Tuning a nanobody against a spirochaete pyrophosphokinase

The starting design is a nanobody modelled against 2-amino-4-hydroxy-6-hydroxymethyldihydropteridine pyrophosphokinase from Spirochaetota, and it sits along a helix and the adjoining loop and strand. All structures and binding changes here come from computation rather than measurement.

Target sequence: MKSNIIEILLILGSSKENGDQIIKNASIEISKYFFIKKQTKIVKTSSYQVDYTTFFYNQAIVIESNFSVHSILKRMQKIERSFGQKKKNQFWGDRILDIDIIFVGELLYYDSTINIPHEGIYSRQYIKDFINEIGWKNEKFQ

Starting nanobody: EVQLVESGGGLVQAGGSLRLSCVASGITISNNVLAWYRQPPGNERDWVATISDDGIAYADSVKGRFTVSRDNAKNTLYLQMNSLEPEDTATYYCWDLDSNIWGQGTLVTVSS

The predicted pose of the binder on its target:
């Protein structure tokens, strides 16, 4: 038998005051559907500019899955919506939780809804830092 | 050093009950997110139940039959399994989300 289980790198994020608890709760929801193989500590990060009034909380996790990219995306979007479903007050939509799919194994996949790898791997230092911290190895992207 | 050690597994007839224990050392589990998983022979690990500050959640396949509890004085997580069925046969693992530590597992075999 041969199940080709693929590792998927996710980055969870929240800019809310209790963003660390939000990320922890998101990990609980993810764990109900996926085996979590690795995780970093939850880390406060700042934007590209210094912002003393806003904190960003982030965590990288590695999950295992044999689901398609679109199934993973739909599940992650459902989780995101469940955290923001009671906060519609803003037109711009302050999202309570962001789940970014960074890598799906060594897959290159681009359509109108998703880019794999995530575009931020080239431009966002915090993504690069998490890739290194969690020990993600992808020969195609350093 | 943080360790989780499961016990209480064994052979039981269908319809029977077992109580699994997961004893933690090196951490206090009273405020942690803890979970039970099971791995049926030849299959992937499946989520069973999670206990957190917000309450307890169960997989649909075990609702009404399994109960999770926590004894803070003994630093122990429990899984009470009632009305066991052959499809409950698996190695059962406890997991602490906060430390990302897994136990070694305890085997439950449910015979028909």
């Amino acid at each position: 038998m041969k199940s080709n289980i693929i590792e998927i790198l996710l980055i969870l994020g929240s800019s809310k005051e209790n963003g660390d608890q939000i990320i922890k709760n998101a990990s609980i929801e993810i764990s109900k559907y996926f085996f979590i193989k690795k995780q970093t500590k939850i880390v406060k990060t700042s934007s590209y500019q210094v912002d003393y009034t806003t904190f960003f909380y982030n965590q990288a996790i590695v999950i295992e899955s044999n689901f398609s990219v679109h199934s993973i995306l739909k599940r992650m979007q459902k989780i995101e919506r469940s955290f923001g479903q009671k906060k519609k007050n803003q037109f711009w939509g302050d999202r309570i939780l962001d789940i970014d799919i960074i890598f799906v194994g060594e897959l290159l996949y681009y359509d109108s809804t998703i880019n794999i790898p995530h575009e931020g791997i080239y431009s966002r230092q915090y993504i690069k830092d998490f890739i290194n911290e969690i020990g993600w190895k992808n020969e195609k992207f350093q | 050093e943080v360790q989780l050690v499961e016990s209480g597994g064994g052979l039981v007839q269908a319809g029977g009950s077992l109580r699994l224990s997961c004893v933690a050392s090196g951490i206090t589990i009273s405020n942690n997110v803890l979970a039970w998983y099971r791995q049926p022979p030849g299959n992937e690990r499946d989520w069973v139940a999670t206990i957190s500050d917000d309450g307890i959640a169960y997989a649909d396949s075990v609702k009404g039959r399994f109960t999770v509890s926590r004894d803070n004085a003994k630093n122990t997580l429990y899984l009470q399994m009632n009305s066991l069925e052959p499809e409950d046969t698996a190695t059962y693992y406890c997991w602490d989300l906060d430390s990302n530590i897994w136990g070694q597992g305890t085997l439950v075999t449910v015979s028909s």

Residues are numbered sequentially along each chain, without an antibody scheme. The binder's V33, in CDR1, rests on target K24 and I28. In CDR3, W95 covers target S31 and I36, D98 forms a salt bridge with target K24, and N100 lies against target Q39. Binder L97 contacts target K24, S27 and I28 and makes a backbone hydrogen bond to Q39. From the framework, Y37 hydrogen-bonds to target S31, W47 leans on target K32, and R45 and W102 meet target F35.

Every substitution is in the binder, and each variant is compared with the baseline, the best design up to that point.

Under S52P and A57P, predicted binding is worse, and the variant has no reliable placement. In CDR2, S52 has no steady target contact and A57 only grazes target K32, so lost contacts explain little. Two prolines may instead strain the backbone.

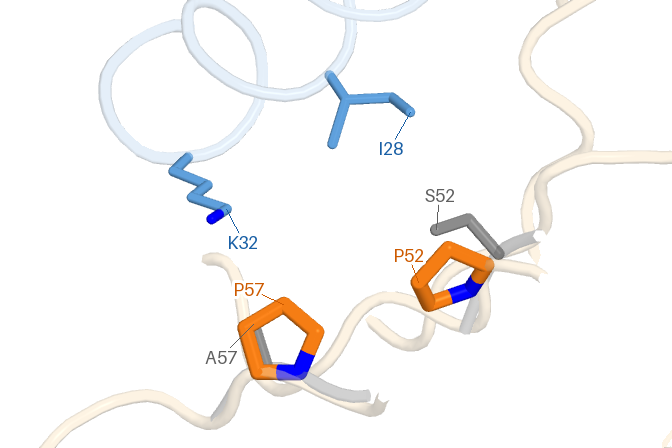
S52P and A57P are overlaid on the earlier pose near target I28 and K32, with old side chains gray, new ones orange and target residues blue. Each close-up shows one of several predicted models, with close polar atoms joined by dashes; the text follows the consensus of the predictions, so the two can differ.

One would expect the T50K and D98G variant to bind more weakly than the baseline. No clear binding mode emerges. Glycine cannot keep the salt bridge to target K24, and lysine puts a long, charged chain where T50 of CDR2 brushes the hydrophobic target I28. Either could be responsible.

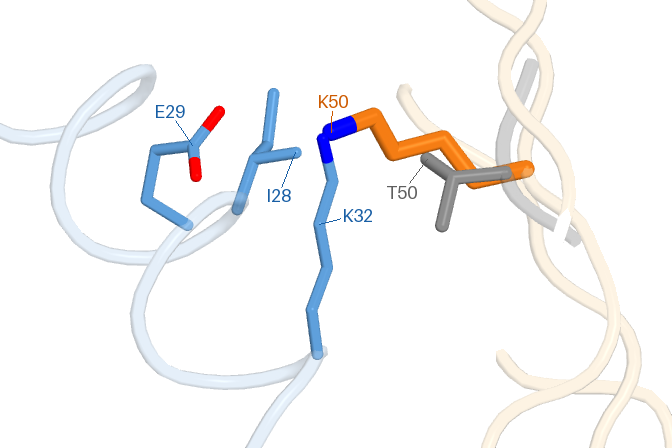
T50K is overlaid on the earlier pose beside target I28, E29 and K32.

With V33P, D54E and A57E, predicted binding comes out stronger, and this variant becomes the baseline. P33 keeps valine's contacts with target K24 and I28, and E54, like the aspartate before it, only skims target N25. E57 reaches further than alanine and forms a salt bridge with target K32, although it also approaches the like-charged target E29. The bridge is a plausible source of the gain, but its effect is not isolated.

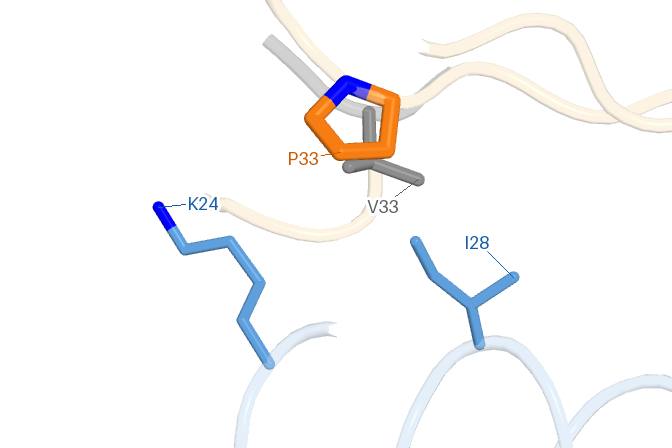
V33P is shown against target K24 and I28.

The predicted consequence of T50I, W95I and L97E is greatly weakened binding, with no settled pose. W95I removes a broad ring from target S31 and I36, L97E brings a charge to target I28, and T50I adds bulk near that same isoleucine. Disrupted hydrophobic packing is a reasonable guess.

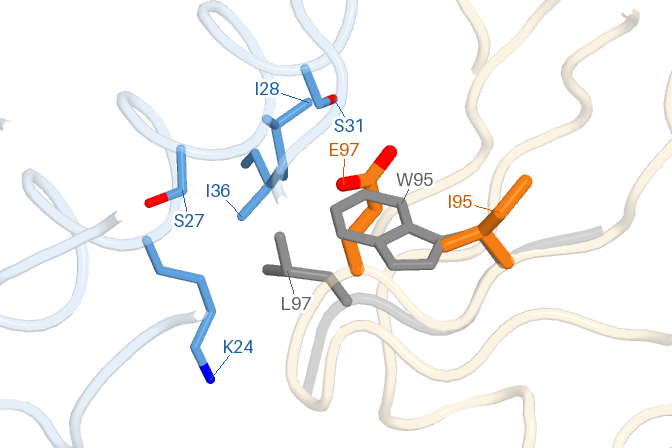
L97E and W95I are overlaid on the earlier pose by target K24, S27, I28, S31 and I36.

For P33Y and T50V, modelled binding improves, and both are carried forward. Tyrosine retains the contacts with target K24 and I28 and extends to target N25, with which it also hydrogen-bonds. Valine, similar in shape to threonine but without the hydroxyl, now packs properly against target I28. Elsewhere, binder D53 gains a hydrogen bond to target N25, and binder W47 gains one to the backbone of target K32. Fuller coverage of the helix probably helps, though the credit cannot be divided.

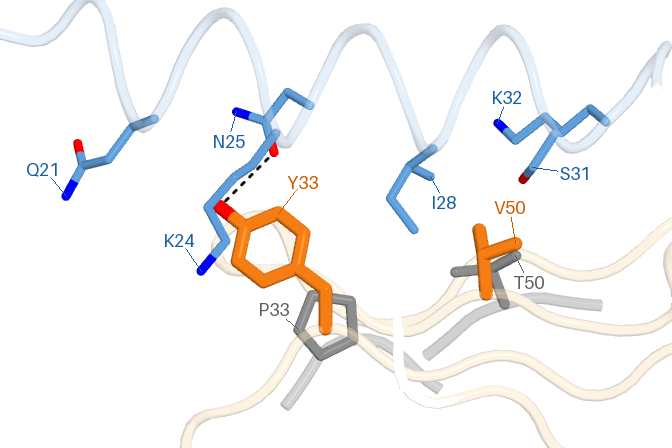
P33Y and T50V are shown with target K24, N25, I28 and K32.

With D53H and L97K, the binder appears in the model to bind far less tightly, and its position becomes uncertain. Histidine replaces the aspartate that bonds to target N25. Lysine puts a positive charge beside target K24 and I28, where leucine offers a nonpolar surface. The baseline stands.

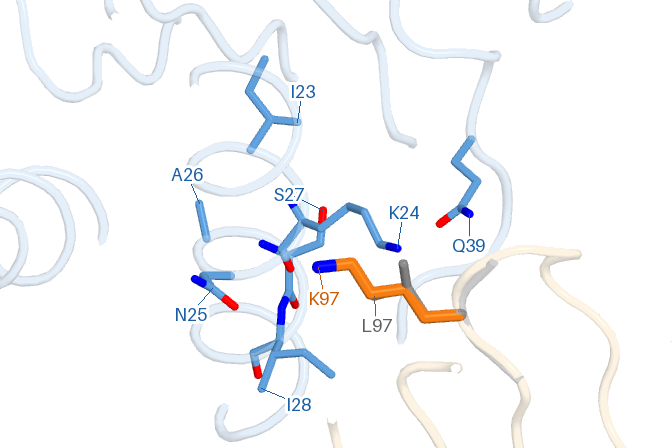
L97K is overlaid on the earlier pose near target K24, S27, I28 and Q39.

Under Y33S, D53G and N100E, computed binding is much worse, and no dependable complex forms. The first two substitutions strip away the side chains that bond to target N25, along with the ring over target K24 and I28. The third adds a charge by target Q39, whose effect cannot be separated from the others.

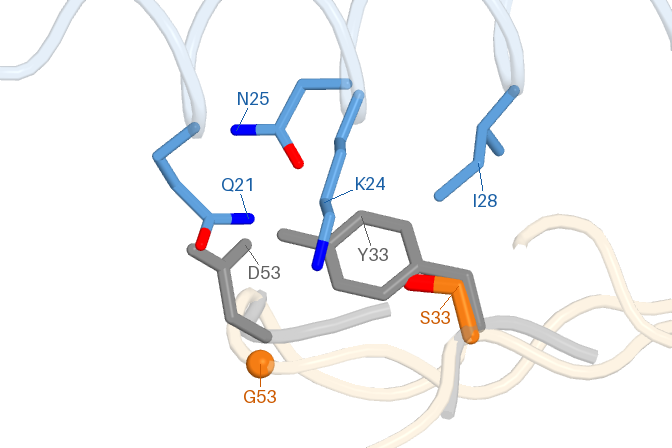
Y33S and D53G are shown with target Q21, K24, N25 and I28.

One would expect the Y33E, S52V and E57F variant to bind far more weakly. Its placement is unresolved. It trades the tyrosine ring for a charge near target I28 and gives up the salt bridge to target K32, either of which could be costly. Binder S52 has only marginal contact with target N25 to lose.

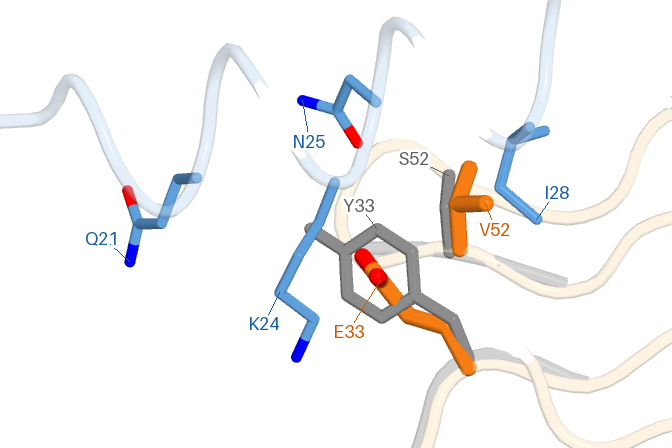
Y33E and S52V are overlaid on the earlier pose by target K24, N25 and I28.

With Y33N, predicted binding comes out much weaker than for the baseline, and the model finds no convincing pose. Here a single substitution accounts for the result. Asparagine can hydrogen-bond, but it is short and polar. Since valine, proline and tyrosine all sit against target K24 and I28 in their respective designs, we infer that position 33 needs nonpolar surface.

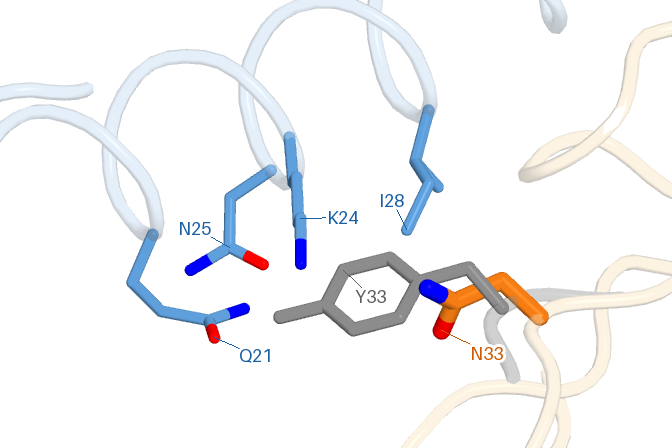
Y33N is shown with target Q21, K24, N25 and I28.

The expected consequence of S52V and L97F is sharply weakened binding, without a well-defined interface. Phenylalanine is hydrophobic like leucine, but its rigid ring may not fit among target K24, S27 and I28. Valine at 52 could also disturb CDR2, so the cause remains open.

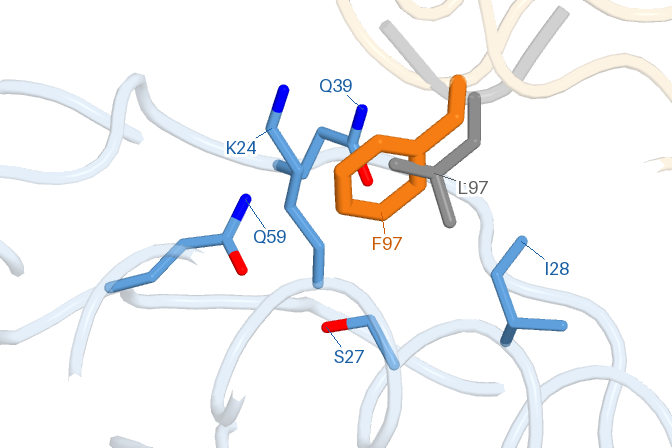
L97F is shown with target K24, S27, I28 and Q39.

For Y33D, L34F and D53Q, modelled binding deteriorates severely, and the docking is unreliable. Aspartate at 33 is short and polar, much like asparagine. Phenylalanine enlarges a CDR1 residue that hardly reaches target I28, and glutamine changes the length and charge of a partner of target N25.

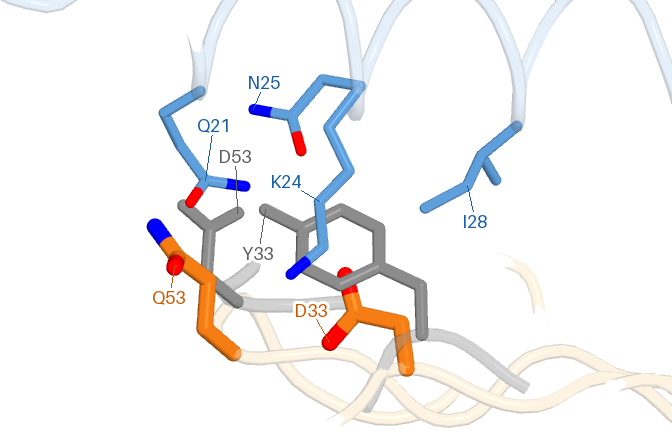
Y33D and D53Q are shown with target Q21, K24, N25 and I28.

With Y33K and D98P, the binder is predicted to bind much less tightly and takes up no definite position. Lysine replaces the ring next to target K24, while proline removes the acid that pairs with it and constrains CDR3. Both shift the local charge in a direction that a target lysine should disfavor.

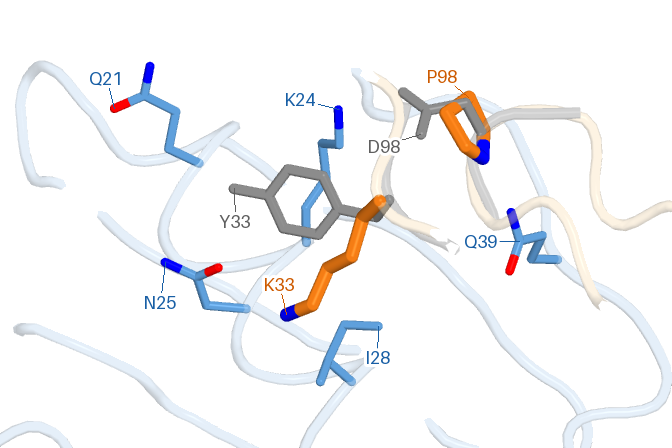
Y33K and D98P are overlaid on the earlier pose near target K24, N25, I28 and Q39.

Under S52T and D98R, predicted binding is far worse, with no trustworthy arrangement of the two proteins. S52T adds only a methyl group at the edge of the interface. D98R turns attraction to target K24 into likely repulsion, making it the stronger suspect, although it is not tested alone.

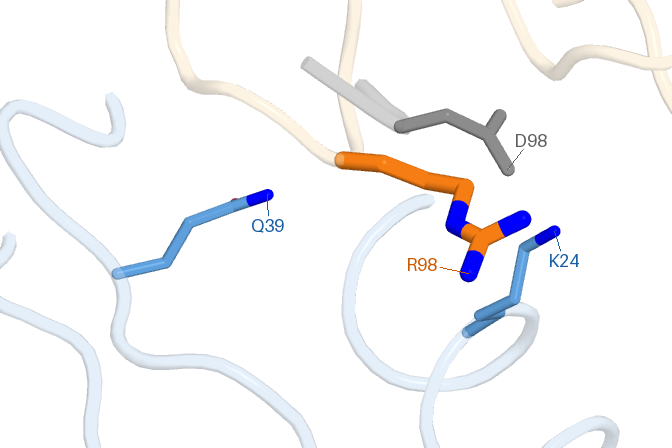
D98R is overlaid on the earlier pose beside target K24 and Q39.

One would expect the Y33F and E57L variant to bind much more weakly than the baseline. Its binding mode is unclear. Phenylalanine keeps the ring but lacks the hydroxyl available to target N25, and leucine cannot form a salt bridge with target K32. We cannot tell which loss matters.

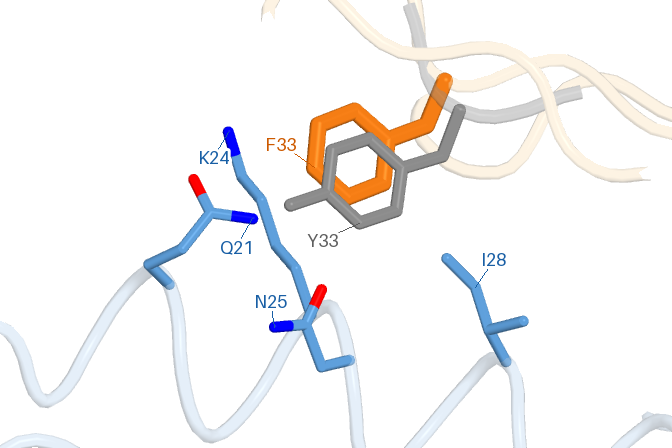
Y33F is shown with target Q21, K24, N25 and I28.

With L34I and W95T, computed binding comes out far weaker, and no credible pose remains. L34I changes the branching of a residue only lightly touching target I28. W95T leaves a small polar group to cover target S31 and I36, and this seems the likelier cause.

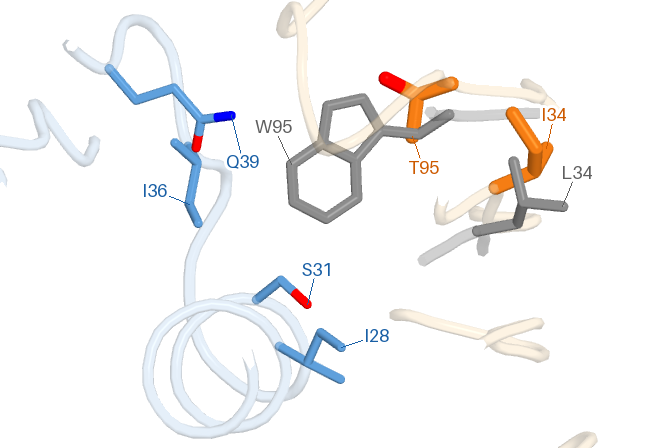
W95T and L34I are shown with target I28, S31, I36 and Q39.

The modelled consequence of D53K, L97S and D98N is heavily weakened binding, with the placement in doubt. Lysine reverses the charge next to target N25, serine withdraws leucine's bulk from target I28, and asparagine neutralizes the partner of target K24. Any of these could contribute.

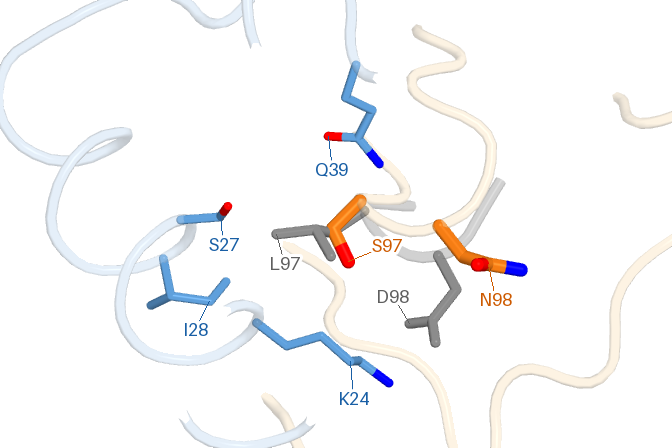
L97S and D98N are overlaid on the earlier pose by target K24, S27, I28 and Q39.

For N100L, predicted binding improves greatly, and the variant becomes the baseline. Asparagine lies only against target Q39, whereas leucine also reaches target I36 and K38. The gain plausibly comes from covering the isoleucine and the hydrocarbon parts of the two polar side chains. Binder V50 now contacts target K32, and D98 adds a backbone hydrogen bond to target Q39. Meanwhile, the hydrogen bonds from binder Y33 to target N25 and from binder W47 to the target K32 backbone disappear, so neither seems essential.

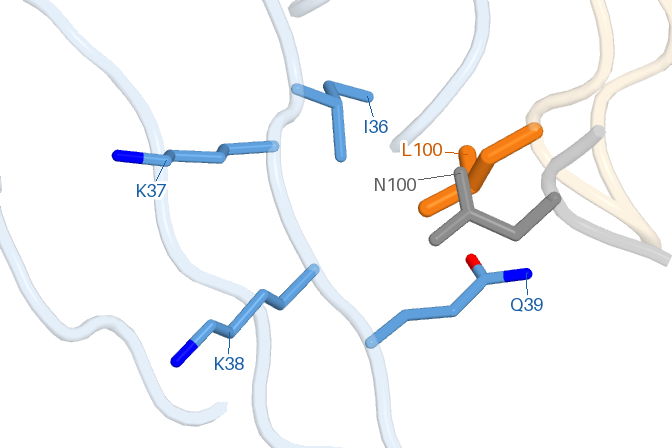
N100L is shown with target I36, K37, K38 and Q39.

This last variant is the best overall. It carries V33Y, T50V, D54E, A57E and N100L, has a confidently modelled interface, and is predicted to bind far better than the starting design.

Final nanobody: EVQLVESGGGLVQAGGSLRLSCVASGITISNNYLAWYRQPPGNERDWVAVISDEGIEYADSVKGRFTVSRDNAKNTLYLQMNSLEPEDTATYYCWDLDSLIWGQGTLVTVSS

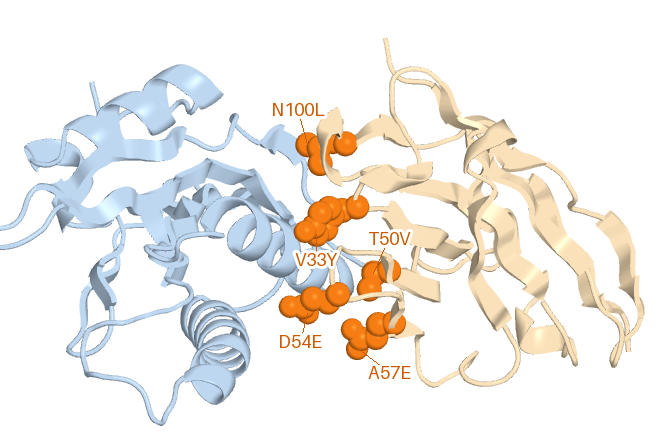
The final complex shows the target in pale blue and the binder in pale orange, with side chains that differ from the start as orange spheres.

The predictions favor a binder that covers target I28 and the neighboring K24 with nonpolar surface, supplied by Y33 and L97, with V50 closing over I28 and K32. They also favor a hydrophobic side chain, here L100, against target I36, K38 and Q39. The single substitutions make positions 33 and 100 the best-supported lessons.

Around this core, the favored design pairs the acids D98 and E57 with target K24 and K32, and offers D53 and E54 as hydrogen-bond partners to target N25. It keeps the aromatic Y37 and W95 at target S31, W47 at target K32 and W102 at target F35, along with the backbone hydrogen bonds between CDR3 and target Q39.

The predictions argue against a short polar residue at binder position 33. More tentatively, because these changes come only in combination, they argue against charges facing target I28, shrinking W95, replacing L97, and removing the acids at binder positions 53, 57 and 98.